Interviewer: Which surface of the target, O-acetyl-ADP-ribose deacetylase, does this 68-residue minibinder cover?

The target sequence is MLARIGESRIELLVGDITRQAADAIVNAANSQLAGGGGVDGAIHHAAGPALMQETARRYPEGCPTGQAVATTAGRLAARYVFHAVGPVWKGGRQGEPDLLANAYRRCLELAIEHDCASIAMPAISTGVYGYPIDLAAQTALGTTREFLIARGRPSIVRFVLFSEGAYGAFARTIEAMFYPSQ

The binder starts as RLRLRFPSEETAERLRAALGLRDSAELEAALASGVEILDYDPDRDIAYLEIELDDGSYFYFRARLEEV

The two are predicted to dock like this:
Amino acid sequence: MLARIGESRIELLVGDITRQAADAIVNAANSQLAGGGGVDGAIHHAAGPALMQETARRYPEGCPTGQAVATTAGRLAARYVFHAVGPVWKGGRQGEPDLLANAYRRCLELAIEHDCASIAMPAISTGVYGYPIDLAAQTALGTTREFLIARGRPSIVRFVLFSEGAYGAFARTIEAMFYPSQ
Amino acid sequence: RLRLRFPSEETAERLRAALGLRDSAELEAALASGVEILDYDPDRDIAYLEIELDDGSYFYFRARLEEV
């Protein structure tokens, strides 16, 4: 699925983010940058051990929730990995939407800072962190739309969703945002 | 004898939960038999490890090696 914003576009697909070719690939990390399962485990497994050696060396204090940090990409088909830390879902009244929005915004800012024309991103916080997928889609896509309107870059923002259910939530949100009618 | 020291209790708890284990003793036993060490930094005593979960995905983590 595709939505256009000026010279930029948002792409949706179902797939494995570790198999994407893009200037940057976003990891769904924890604040210690200590690894885990889900997207985090898949990215480190595919990139090889040099990736976590780099985060351990460069960011020994980790990365705060709502922020992101850059590394090289190891064996991934990318120039960078952006390790983004989304919130743990605790019901939506502890600032989780703002923290998730800021994690996505930081990734897009890092893409500009590192001269990335394309960025591939997962549905941050929707695994073991428990963020409801429809609400996460609204925040991720809303933040991305605002950013692309304001900045005009990066040229390609690709959301790589691990399931048809996640894809459906993002697709419905895009349709509501770009084709509001009835 | 060596054991793993996790960077946080959160990392250990997540691995225990991902493996479906009841407590830290079961986790320690599982790590003794099922973890792959991918690399080791001897200057910092940090191991980089992964374990394949039942669904074929991976839990990837770092830990310090500690003499017991």
């Amino acid at each position: 699925m595709l939505a256009r914003i000026g010279e930029s576009r948002i792409e949706l697909l179902v797939g494995d983010i570790t198999r994407q070719a893009a200037d940057a690939i976003v990891n769904a990390a924890n604040s210690q940058l200590a690894g885990g399962g889900g997207v985090d485990g898949a990215i480190h497994h595919a990139a090889g051990p040099a990736l976590m050696q780099e985060t351990a060396r460069r960011y020994p204090e980790g990365c705060p929730t709502g922020q992101a940090v850059a590394t090289t990409a190891g064996r991934l088909a990318a120039r960078y990995v952006f390790h983004a830390v989304g919130p743990v879902w605790k019901g939506g009244r502890q600032g989780e939407p703002d923290l998730l929005a800021n994690a996505y915004r930081r990734c897009l800012e890092l893409a500009i800072e590192h001269d990335c024309a394309s960025i591939a991103m997962p549905a941050i916080s929707t695994g073991v962190y428990g963020y409801p997928i429809d609400l996460a889609a609204q925040t991720a896509l809303g933040t991305t739309r605002e950013f692309l309107i304001a900045r005009g870059r990066p040229s390609i923002v690709r959301f790589v969703l691990f399931s048809e259910g996640a894809y459906g939530a993002f697709a419905r949100t895009i349709e509501a945002m770009f084709y509001p009618s009835q | 004898r060596l054991r793993l020291r996790f960077p946080s209790e959160e990392t250990a708890e997540r691995l225990r939960a991902a493996l479906g284990l009841r407590d830290s003793a079961e986790l320690e036993a599982a790590l003794a038999s099922g973890v792959e060490i991918l690399d080791y930094d001897p200057d910092r005593d940090i191991a980089y490890l992964e374990i394949e979960l039942d669904d074929g995905s991976y839990f990837y983590f770092r830990a310090r090696l500690e003499e017991v």

Designer: It covers a glycine-rich target loop, from Gln32 to Gly37, and the helical surface carrying His44, His45, Pro49, Met52, Gln53 and Ala56. The binder meets them mainly with its strands. Every structure and outcome here is computed rather than measured.

Interviewer: Could F59W, on the binder's fourth strand, give it a tighter hold?

Designer: No, the predicted hold is looser. Binder Phe59 rests against target Gly36 and Gly37, whereas the tryptophan variant has no reliable placement. Glycines expose backbone for a flat ring to lie on, but the larger ring may not fit.

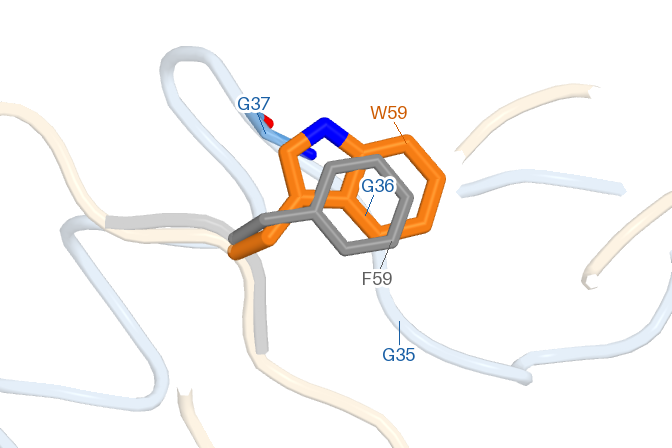
F59W is shown near target Gly35, Gly36 and Gly37, with the old side chain gray, the new one orange and target residues blue. In every panel, a dashed line is a polar contact in that particular model; the text goes by what most predictions agree on, which may be fewer bonds.

Interviewer: What is the net effect of Y60A, next along the strand?

Designer: A predicted gain in binding, making this the current lead. Alanine gives up tyrosine's contacts with target His45 and Met52 but keeps the His44 contact and the backbone hydrogen bond to Gly36. Binder Leu38 now reaches target Pro49, so removing the ring may let the surfaces settle together.

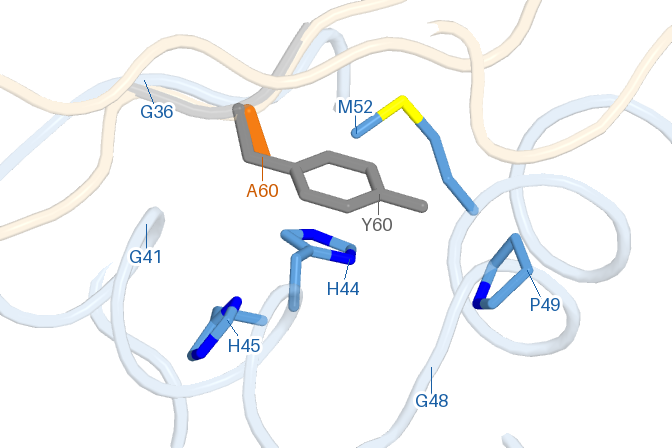
Y60A is shown with target Gly36, His44, His45, Pro49 and Met52.

Interviewer: How does Y58L, on the same strand, affect recognition of the target?

Designer: Recognition is predicted to suffer. Both side chains touch target His45, and the variant even adds contacts with target Gln32 and Ala56 elsewhere. An aromatic ring probably partners the histidine better than leucine does.

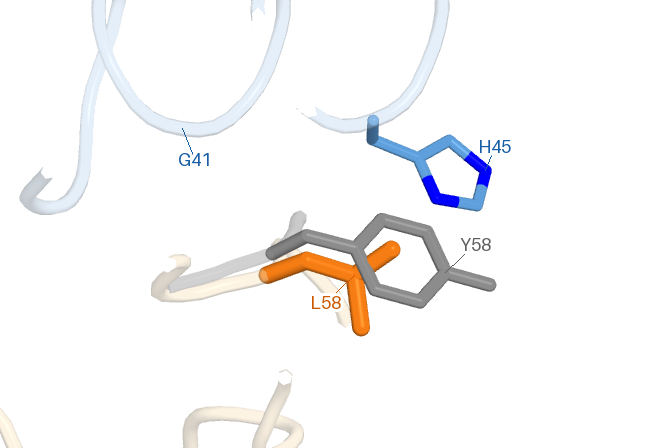
Y58L is shown with target Gly41 and His45.

Interviewer: Could the loop swap S8N tighten the hold?

Designer: No, the modelled hold stays similar, so serine remains. Its hydrogen bond to target Gln32 disappears, and asparagine only grazes Gln32 and Ala34. That bond seems to matter little.

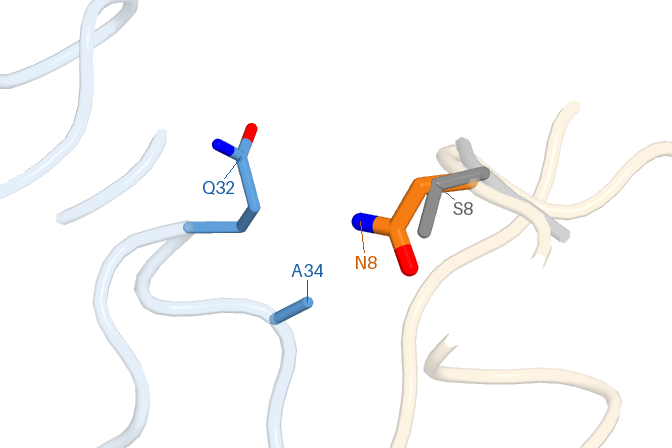
S8N is shown with target Gln32 and Ala34.

Interviewer: What does F59Q do to binding overall?

Designer: It brings a large predicted loss. The ring against target Gly36 and Gly37 is gone, and the variant finds no dependable position. A flexible polar side chain is probably a poor cover for that backbone.

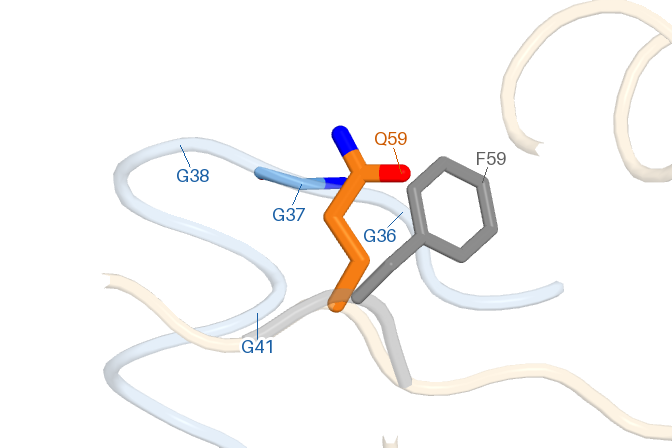
F59Q, laid onto the earlier design's pose, is shown with target Gly36, Gly37 and Gly38.

Interviewer: Can you explain how F59H affects recognition?

Designer: Predicted recognition suffers badly. Histidine still lies on both target glycines and adds a hydrogen bond to the Gly37 backbone, while binder Arg14 bonds to target Gln32. Those contacts don't explain the drop, though phenylalanine's greater hydrophobicity might.

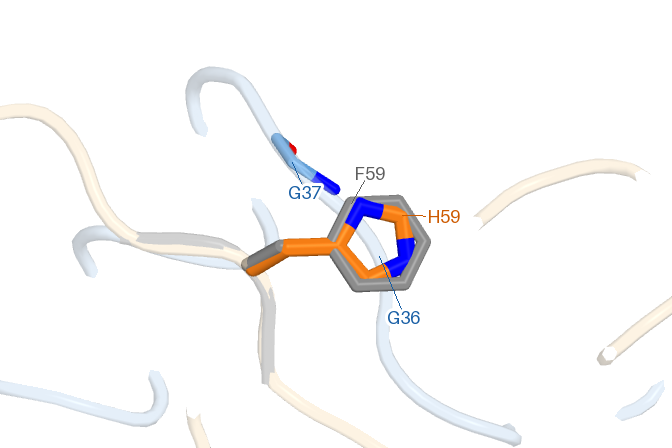
F59H is shown with target Gly36 and Gly37.

Interviewer: Would E50Y, on the third strand, strengthen the grip?

Designer: No, the expected grip is far looser. Binder Glu50 lies against target His45 and hydrogen-bonds to it, while the tyrosine variant cannot be placed with confidence. A bulky neutral ring apparently can't stand in for the carboxylate.

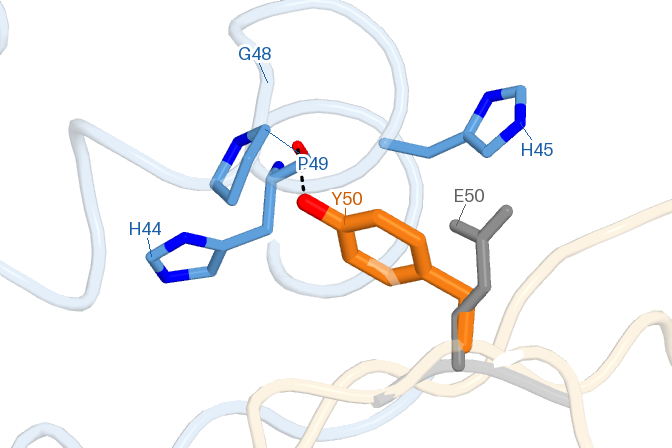
E50Y is shown with target His44, His45, Gly48 and Pro49.

Interviewer: What is the net result of putting F59K into the current lead?

Designer: A large computed loss, with no trustworthy binding arrangement. Lysine offers a charge and a flexible chain, which probably suit target Gly36 and Gly37 less than a flat, nonpolar face.

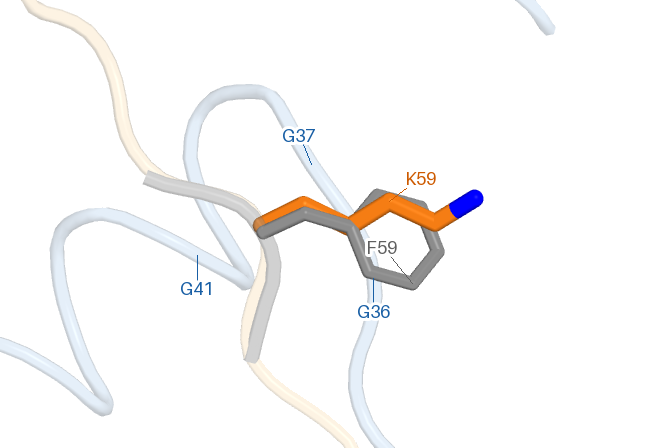
F59K is shown with target Gly36, Gly37 and Gly41.

Interviewer: How well does the F59T variant recognise the target?

Designer: Far less well, according to the prediction, and its placement is uncertain. Short, branched threonine probably cannot cover the target glycines as phenylalanine does.

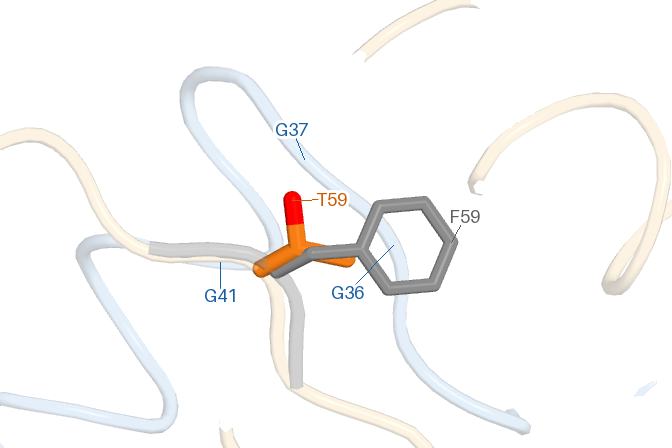
F59T is shown with target Gly36, Gly37 and Gly41.

Interviewer: Could E50S make the hold firmer?

Designer: No, the predicted hold is much weaker. Serine scarcely reaches target His45, and the hydrogen bond is lost. New contacts elsewhere with target Gln32 and Pro49 apparently don't compensate.

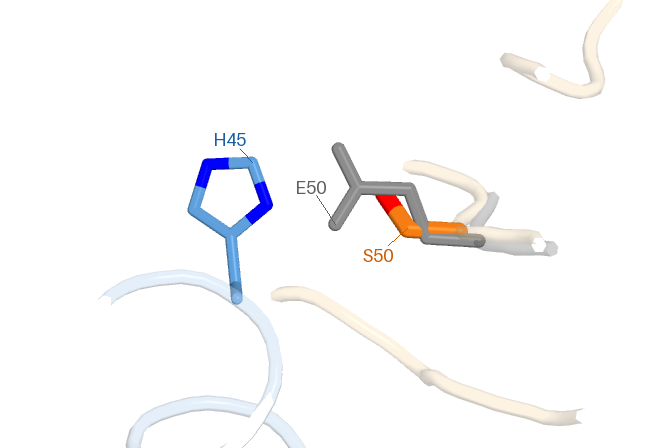
E50S is shown with target His45.

Interviewer: Where does E50L leave binding on balance?

Designer: At a large predicted loss. Leucine keeps contact with target His45 but cannot hydrogen-bond to it, and binder Arg62 gains a contact with target Ala56. Taken with tyrosine and serine, this suggests the position needs glutamate's reach and its hydrogen bond together.

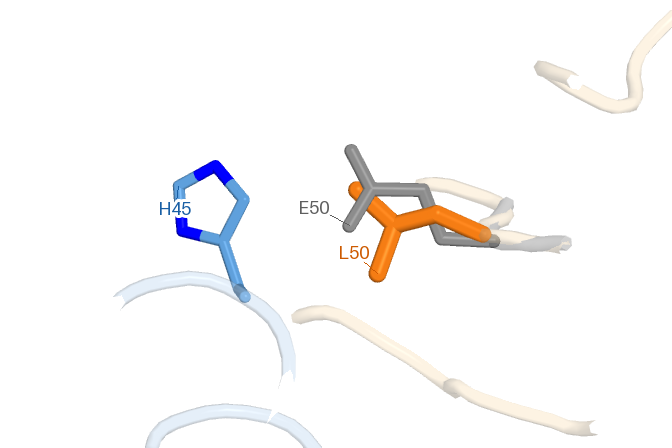
E50L is shown with target His45.

Interviewer: What happens to recognition with R62F, on the fourth strand?

Designer: It is predicted to fall sharply. In the current lead, binder Arg62 lies against target Met52, but the variant has no convincing placement. Aromatic rings often pair well with methionine, so this spot may need arginine's flexibility or polar tip.

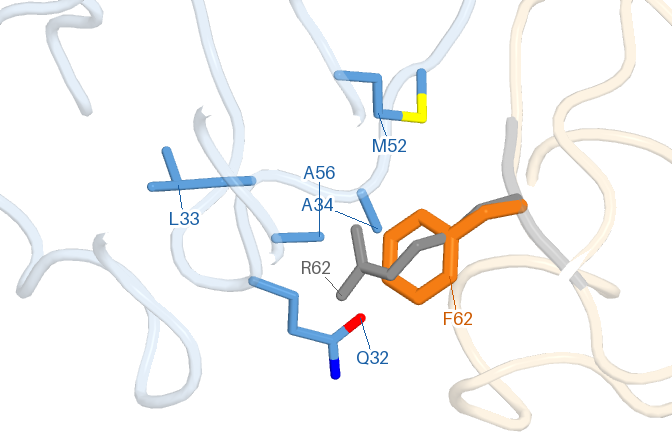
R62F, laid onto the earlier design's pose, is shown with target Gln32, Ala34, Met52 and Ala56.

Interviewer: Could D39H and R62E together tighten the hold?

Designer: No, the modelled hold is far looser. Binder Asp39, on the second strand, touches target Pro49 and hydrogen-bonds to Gln53, while binder Arg62 meets target Met52. The variant's position is too uncertain to say what replaces those contacts. Reversing arginine's charge could contribute, but the swaps can't be separated.

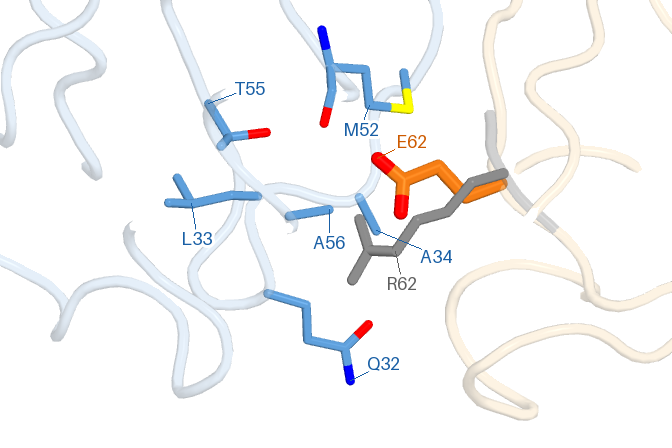
R62E, laid onto the earlier design's pose, is shown with target Gln32, Ala34, Met52 and Ala56.

Interviewer: What is the net effect of E10A with L38F?

Designer: A predicted loss. Position 10, in the binder's first helix, just brushes target Gln32 either way. On the second strand, phenylalanine keeps leucine's contact with target Pro49 and adds Gly48. The contacts don't explain the loss, and either swap could be responsible.

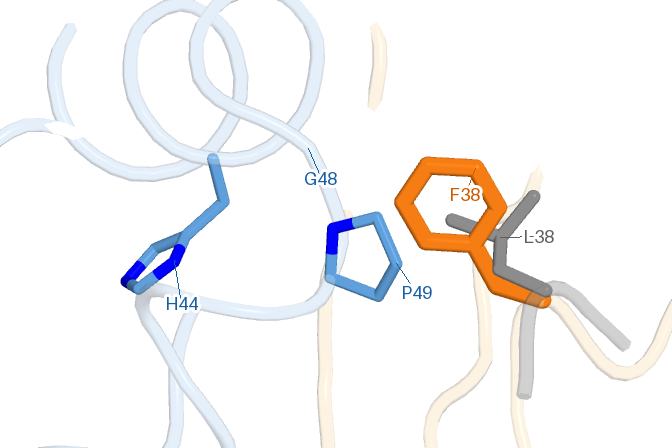
L38F is shown with target His44, Gly48 and Pro49.

Interviewer: Help me understand what D39A does to recognition.

Designer: Predicted recognition improves, and this becomes the current lead, carrying Y60A too. Alanine keeps the contact with target Pro49 and gives up the hydrogen bond to Gln53. A methyl group may suit proline's nonpolar ring better than a charge that must shed water.

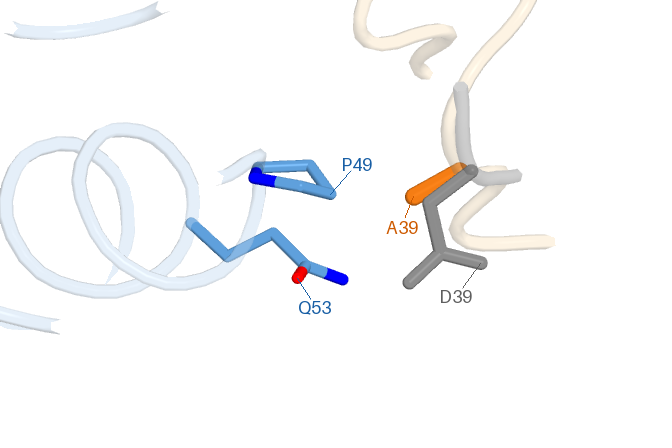
D39A is shown with target Pro49 and Gln53.

Interviewer: Would E10Y with F61Y give a tighter grip?

Designer: No, a much looser one is expected. In the current lead, binder Glu10 hydrogen-bonds to target Tyr129, which the new tyrosine hardly touches. Position 61, on the fourth strand, only skims target Ala34 and Met52 with either ring, and binder Arg62 gains contacts with target Ala34 and Ala56. The lost bond or the added hydroxyl at 61 could be the cause.

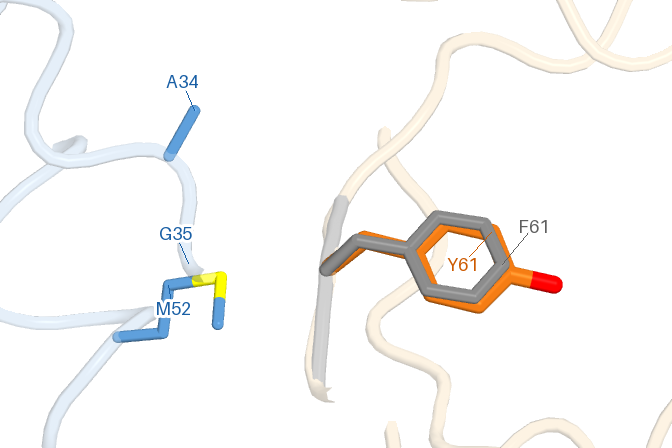
F61Y is shown with target Ala34, Gly35 and Met52.

Interviewer: What do Y58Q and R62M do to binding together?

Designer: They give a large predicted loss and no reliable placement. They remove the ring beside target His45, along with the arginine that now touches target Met52 and hydrogen-bonds to the Gln32 backbone. Both removals could matter.

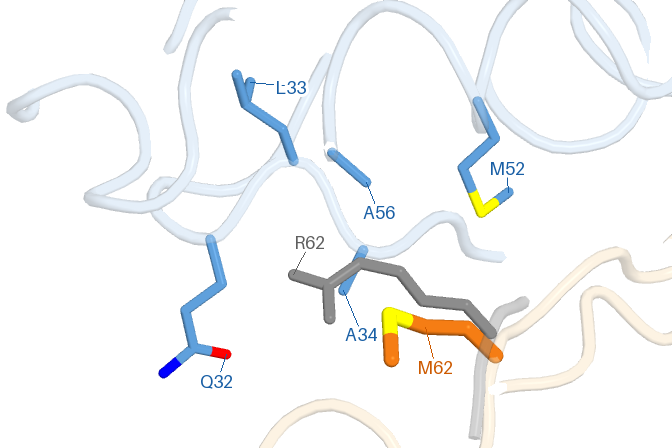
R62M, laid onto the earlier design's pose, is shown with target Gln32, Ala34, Met52 and Ala56.

Interviewer: How does recognition respond to T11I with L38I?

Designer: It improves in the prediction, and both swaps enter the current lead. In the first helix, Ile11 sits against target Ala34, which threonine only grazed, while Ile38 keeps leucine's contact with target Pro49. Binder Arg62 gains contact and a backbone hydrogen bond with target Ala34, and binder Ser8 loses its bond to target Gln32. Closer nonpolar packing around Ala34 may help, though neither swap can be credited alone.

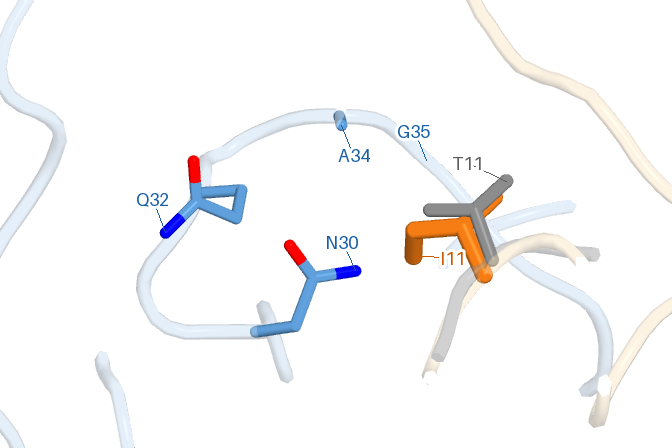
T11I is shown with target Asn30, Gln32, Ala34 and Gly35.

Interviewer: Which design is best overall?

Designer: The one combining Y60A, D39A, T11I and L38I. It has a confidently modelled interface and is predicted to bind far better than the start.

Its sequence is RLRLRFPSEEIAERLRAALGLRDSAELEAALASGVEIIAYDPDRDIAYLEIELDDGSYFAFRARLEEV

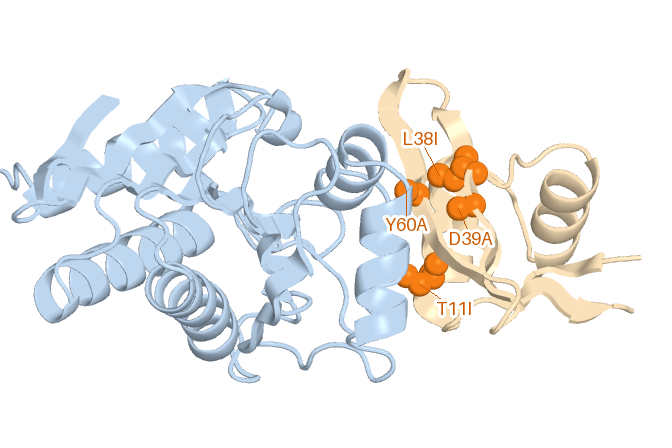
The final complex is shown with the target pale blue, the binder pale orange and the side chains that differ from the start as orange spheres.

Interviewer: So what does this target want from a binder?

Designer: The predictions favor phenylalanine at binder position 59 over target Gly36 and Gly37, with Glu50 and aromatic Tyr58 meeting target His45. They favor keeping binder Arg62, which links target Gln32, Ala34 and Met52. Alanine is preferred at 60, where the backbone supplies the hydrogen bond, and at 39, beside target Pro49. Isoleucines at 11 and 38 are favored as a pair, against target Ala34 and Pro49. Binder Tyr48 on the target helix and Glu10 at target Tyr129 also form part of the interface, though neither is tested alone.

The predictions argue against larger, polar or charged replacements at 59, losing the carboxylate at 50, leucine at 58 and phenylalanine at 62. They also discourage counting contacts as a guide, since a well-matched side chain can do better while touching less.